The target is a bacterial DUF3151 domain-containing protein.

Target sequence: MAKDPSDVSAPDQENAGEGVVLADSSVISALSAQGREHFNDVAKDHLNSPLVWALLAEGALLTGSESSDMAAYSYASTGVFLGRQLLEEAGWEPGDTLLWQHLPNQGLIRAMRARAQAARRLGAEEESTQLWADLEELCPDLPQ

Starting nanobody, numbered sequentially along the chain: EVQLVESGGGLVQAGGSLRLSCVASGITLSNFGVAWYRQPPGNERDWVATISDDSTSYADSVKGRFTVSRDNAKNTLYLQMNSLEPEDTATYYCWDELQGIWGQGTLVTVSS

All structures and outcomes described here are computed predictions, not measurements.

The first mutant combines T28Q in CDR1 with D53N in CDR2, and its predicted interface is far better than that of the starting design. Binder position 28 makes no stable contact as either residue. D53 sits near target E37, a like charge, whereas neutral N53 only grazes target A33. Relief of that repulsion is a plausible cause, although neither mutation is tested alone. Both are carried forward in what is now the current lead.

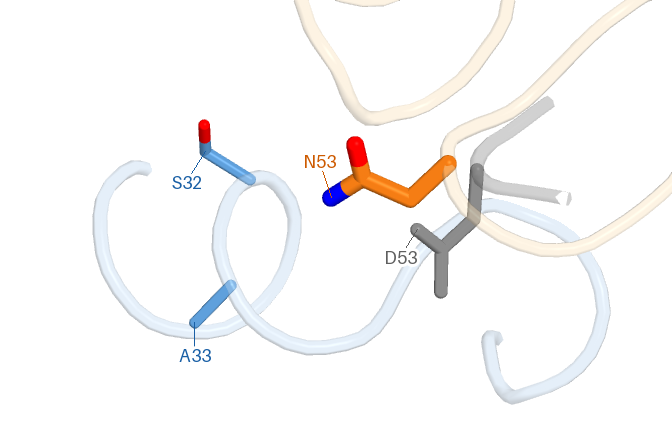
Close-up of D53N near target S32 and A33, with the old side chain in gray, the new one in orange and target residues in blue. In every panel, a dashed line is a polar contact in that particular model; the description keeps to bonds found in a majority of the models.

With F32W in CDR1 and N53T in CDR2, predicted binding is far worse than for the current lead. Binder F32 rests against target L31, G35, R36 and F39, and forms a backbone-to-backbone hydrogen bond with R36. W32 keeps these contacts and also reaches target L55, while T53 brushes target G35 and E37. Elsewhere, binder W102 loses target L62. The larger ring may alter how the nanobody sits, but the two effects cannot be separated. Neither mutation is kept.

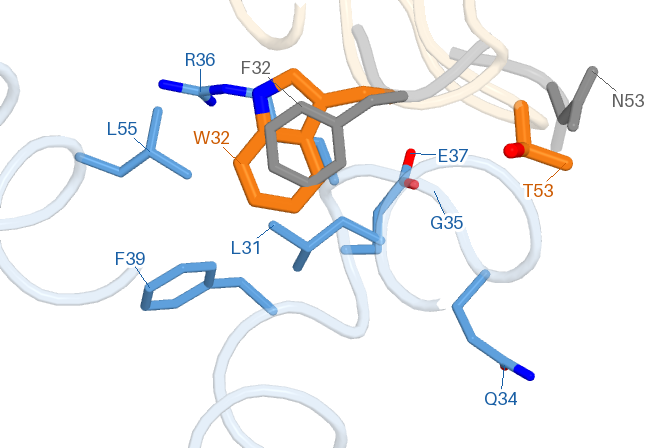
F32W and N53T, with target L31, G35, R36, E37, F39 and L55.

The CDR3 double mutant W95E/I101K is predicted to bind much less strongly and is discarded. In the current lead, W95 lightly touches target E58 and R110, and I101 has no lasting contact. The mutant cannot be placed reliably on the target, so its contacts are unknown. Replacing two hydrophobic side chains with charged ones may disturb the shape of CDR3.

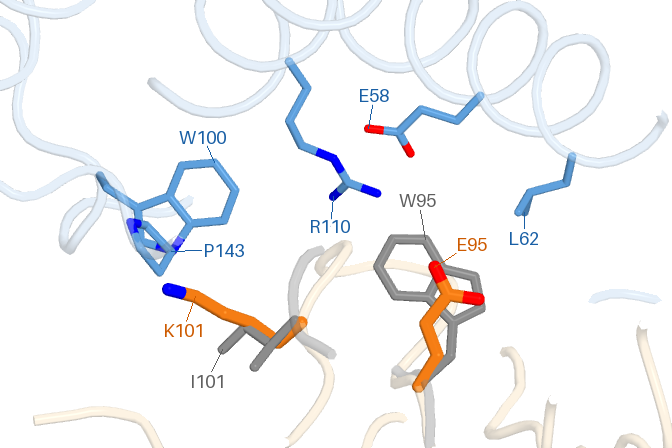
W95E and I101K overlaid on the earlier pose, with target E58, L62, W100 and R110.

The predicted affinity of the CDR3 mutant Q99R falls far behind that of the current lead. Binder Q99 forms a backbone hydrogen bond with target Q106, which R99 retains while adding contact with target L103. However, the nanobody shifts, separating binder W102 from target L62 and binder D54 from target E37. The rearrangement seems to cost more than the new contact provides, and Q99 stays.

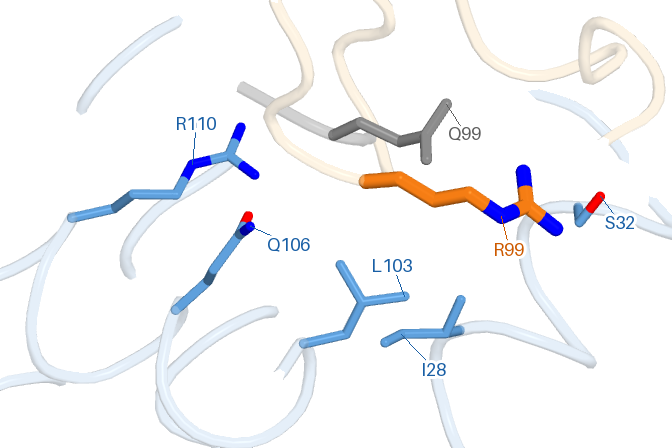
Q99R, with target L103, Q106 and R110.

S55N, in CDR2, is expected to leave the strength of the complex about unchanged. Binder S55 has only marginal contact with target E37, whereas N55 lies against it and forms a hydrogen bond. Binder S52 also gains a hydrogen bond to the backbone of target R36, and binder D54 is no longer close to E37. These changes look favorable, so the contacts do not explain the tie. The mutation is not adopted.

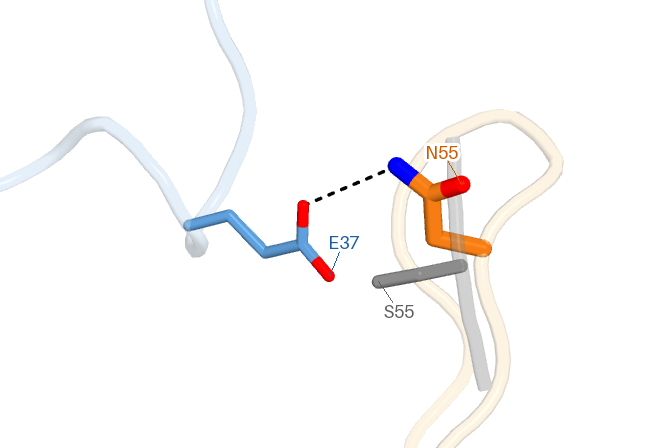
S55N beside target E37.

Together, the CDR1 mutations Q28T and N31K are predicted to hurt binding. Binder position 28 again has no stable partner, and K31 skims target S32 and G35 just as N31 does. Farther away, the contact between binder W102 and target L62 disappears. The local contacts offer no explanation, and the loss cannot be assigned to either mutation. The current lead is retained.

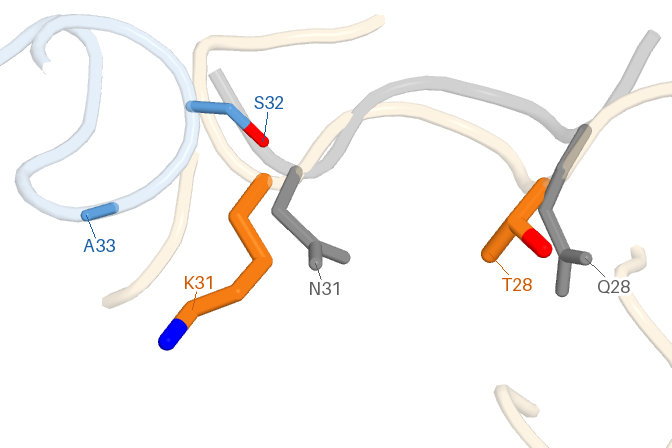
N31K and Q28T, with target S32 and A33.

The modelled interface of the CDR3 mutant I101F is far worse than that of the current lead. Binder I101 makes no consistent contact, while F101 lies against target L103. Binder F32 also gains target L55, but binder W102 loses target L62. The aromatic ring may find its hydrophobic partner at the expense of the fit elsewhere, and I101 is kept.

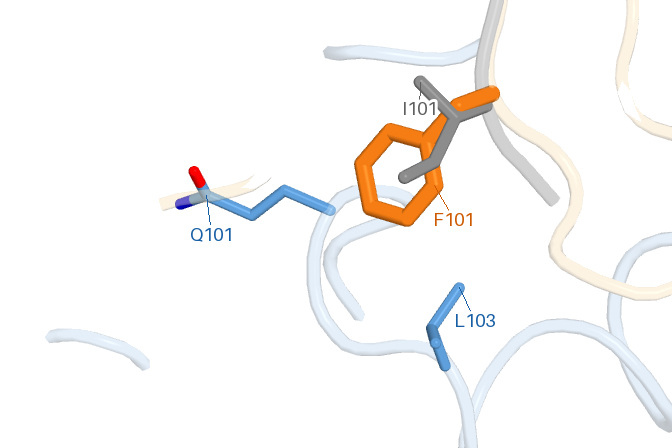
I101F, with the earlier binder overlaid on the new pose, beside target Q101 and L103.

Under L98I, in CDR3, computed binding is far worse. Binder L98 sits against helical target residues L31 and S32 and forms a backbone hydrogen bond with target R110. I98 adds target I28 and L55 but loses that bond, and the nanobody moves. Binder F32, W47 and W95 gain contacts with target L55, L62 and W100, respectively. However, F32 loses target G35 and its backbone bond to target R36, and binder Y37 leaves target L62. Isoleucine branches closer to the backbone than leucine, which probably fits poorly here despite similar size and hydrophobicity. L98 stays.

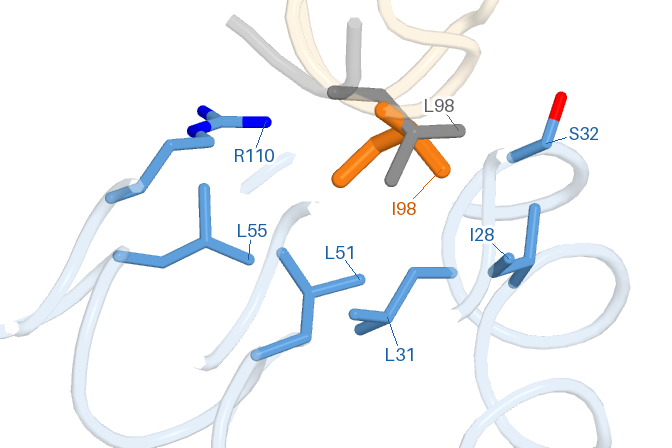
L98I, with target I28, L31, S32, L55 and R110.

The CDR2 mutant D54T is predicted to bind more strongly than the current lead. Binder D54 places a negative charge near E37, in a target loop, whereas T54 forms a hydrogen bond with it. Exchanging a repulsive carboxylate for a neutral hydroxyl that can donate a hydrogen bond likely accounts for the gain. D54T joins T28Q and D53N in the current lead.

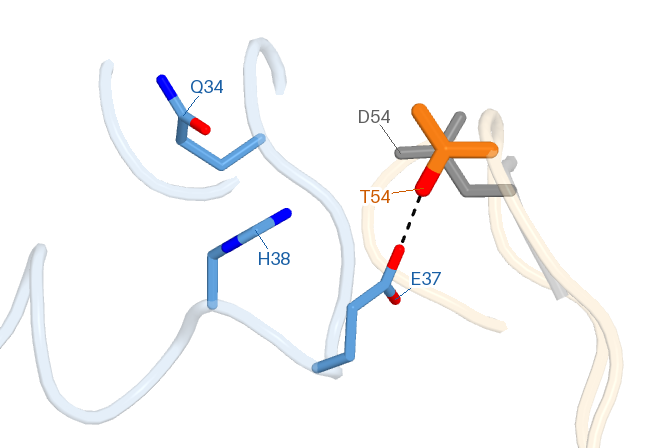
D54T, with target Q34, E37 and H38.

For the CDR3 pair L98I/Q99N, predicted affinity comes out far behind the current lead. Binder L98 now contacts target I28, L31 and S32. I98 trades S32 for target L55 and again loses the backbone bond to target R110. N99 only grazes target L103 and Q106, without the backbone bond of Q99. The nanobody shifts, repeating the losses at binder F32 and Y37 seen with L98I alone. This suggests that isoleucine drives much of the damage, leaving the share of Q99N uncertain. Both are dropped.

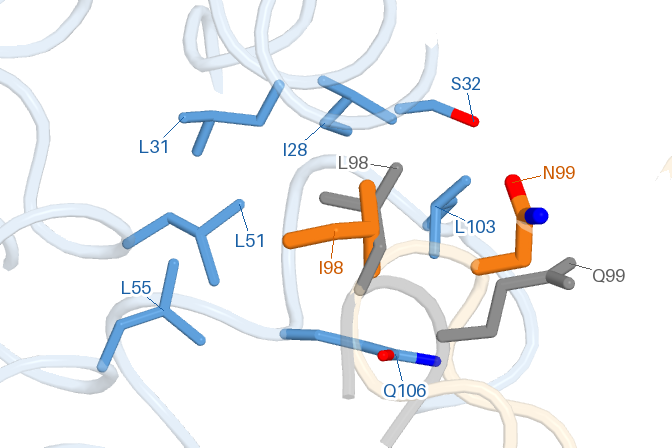
L98I and Q99N, with target I28, L31, S32, L55, L103 and Q106.

The CDR1 mutation N31H is expected to weaken the complex. Both side chains make only glancing contact with target S32 and G35, so the contacts do not account for the decline. Together with the earlier mutant containing N31K, the result hints that larger residues suit this binder position less well. N31 is retained.

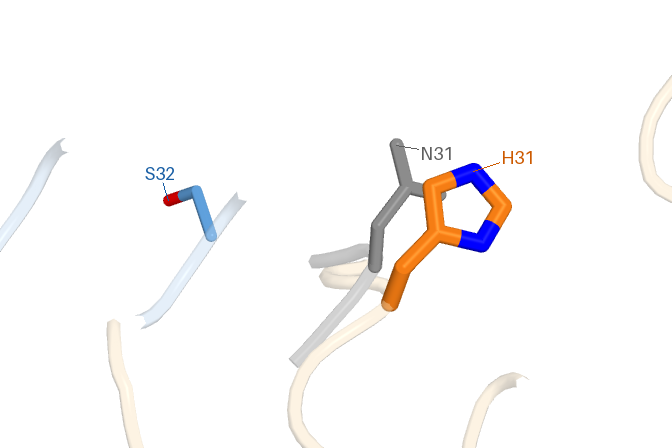
N31H beside target S32.

S52T, in CDR2, is predicted to hurt binding severely. Binder S52 lies against target G35 and forms a hydrogen bond with target E37. T52 preserves the bond but presses against target R36 and E37 instead of G35. Threonine adds only a methyl group, which suggests that there is very little room beside this target loop. The current lead keeps S52.

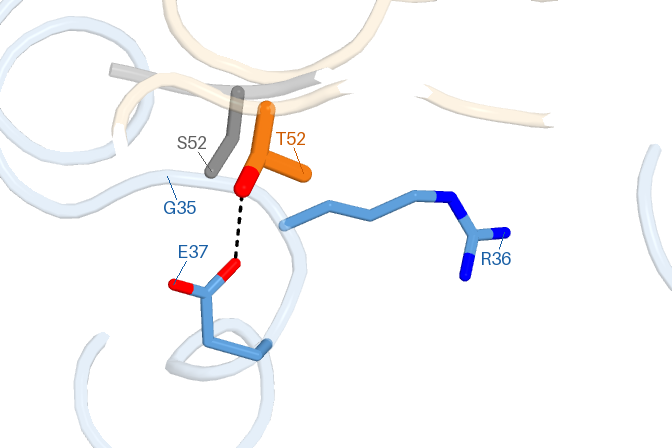
S52T, with target G35, R36 and E37.

Combining F32S in CDR1 with L98V in CDR3 gives a predicted interface far worse than that of the current lead. No dependable binding position emerges. Binder F32 and L98 both contact target L31 and, between them, cover target I28, S32, G35, R36 and F39. Shrinking both probably removes much of the hydrophobic center of the interface, though their separate effects are unknown. Neither mutation is carried forward.

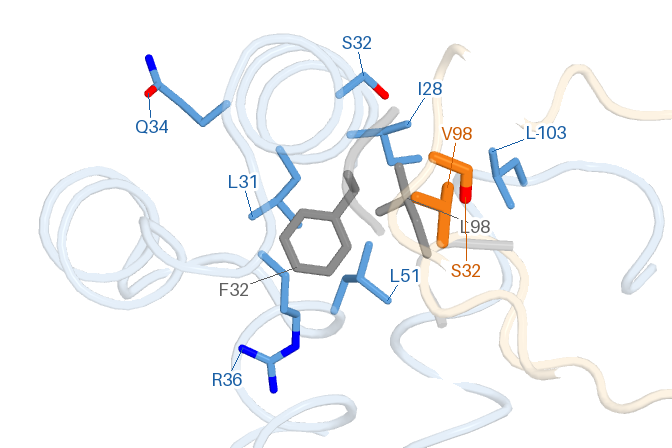
L98V and F32S overlaid on the earlier pose, with target I28, L31, S32 and R36.

With Q99W in CDR3, modelled binding is worse. W99 keeps the backbone hydrogen bond from binder Q99 to target Q106 and adds contacts with target K3, P5 and L103. These additions do not explain the decline, but, as with Q99R, a larger side chain reaching L103 brings no predicted benefit. Q99 remains.

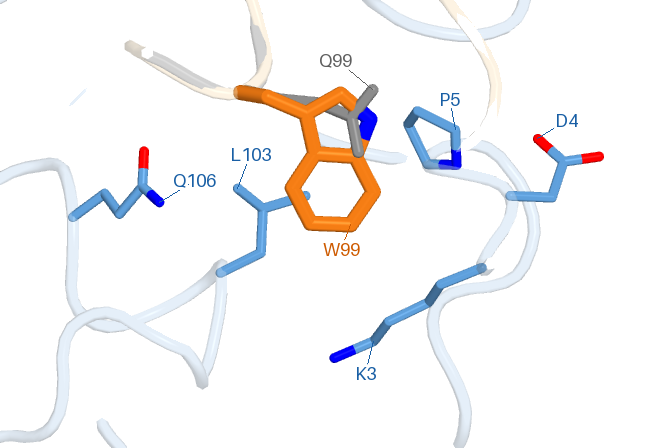
Q99W, with target K3, P5, L103 and Q106.

The F32W/S52F mutant, altered in CDR1 and CDR2, is predicted to bind much less strongly and is rejected. In the current lead, both binder residues contact the target loop spanning G35 to E37, but the model finds no reliable placement for the mutant. Phenylalanine cannot make the serine side chain's hydrogen bond to E37, and two enlarged residues may crowd the loop. Neither effect is isolated.

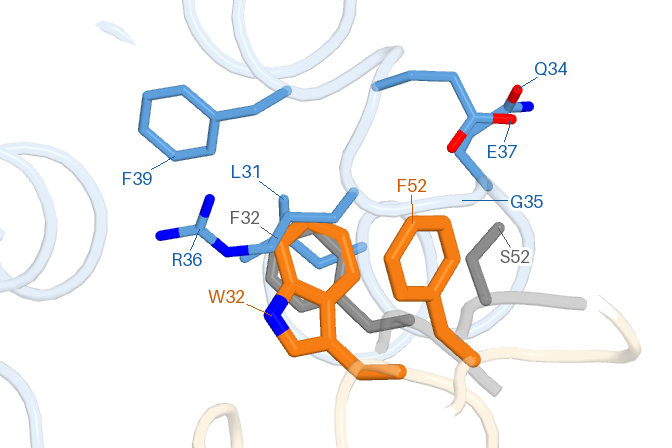
F32W and S52F, with target L31, G35, R36, E37 and F39.

The predicted affinity of the CDR2 mutant S52Y/T54D comes out far behind the current lead. Binder S52 and T54 both form hydrogen bonds with target E37, while the mutant has no trustworthy docked structure. Tyrosine probably overfills position 52, and aspartate restores the negative charge whose removal was favorable, so both may contribute. Neither is kept.

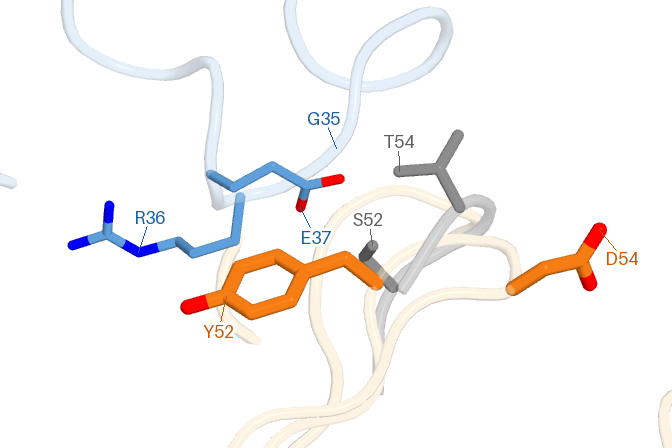
S52Y and T54D overlaid on the earlier pose, with target G35, R36 and E37.

The best design overall carries T28Q, D53N and D54T. It is predicted to bind far better than the starting nanobody, with a confidently modelled interface.

Final sequence: EVQLVESGGGLVQAGGSLRLSCVASGIQLSNFGVAWYRQPPGNERDWVATISNTSTSYADSVKGRFTVSRDNAKNTLYLQMNSLEPEDTATYYCWDELQGIWGQGTLVTVSS

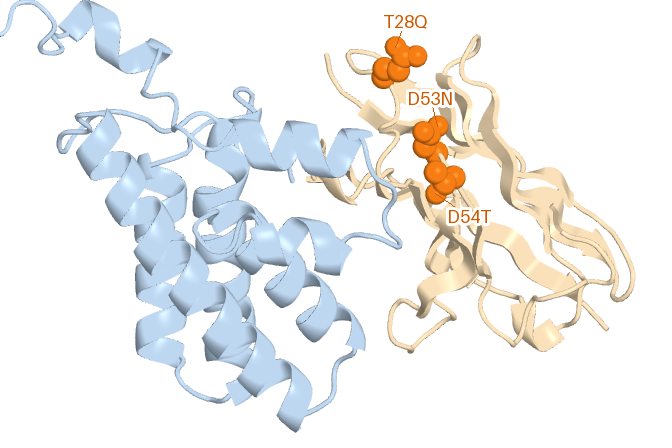
The final complex, with the target in pale blue, the binder in pale orange and side chains that differ from the start as orange spheres.

The predictions favor a binder with a closely fitted hydrophobic center. Binder F32 supplies an aromatic ring against target L31, G35, R36 and F39, and binder L98 covers target I28, L31 and S32. Backbone hydrogen bonds tie binder F32 to target R36, binder E97 and L98 to target R110, and binder Q99 to target Q106. Binder E97 also contacts target L55 and forms a salt bridge with target R36, while the framework aromatics Y37 and W102 rest on target L62. These three binder residues are never mutated, so their importance is inferred from contacts.

Around target E37, the predictions favor small, neutral, polar side chains. Binder S52, T54 and S55 all form hydrogen bonds with it in the final design, position 53 holds a neutral asparagine, and position 55 tolerates asparagine as well. They disfavor negative charge near E37, anything larger than serine at binder position 52, branching next to the backbone at 98, and bulkier residues at 31, 99 and 101. Extra hydrophobic contact alone is a poor guide, since mutants that newly reach target L55 or L103 are all predicted to bind less well, often while losing an existing contact with target L62.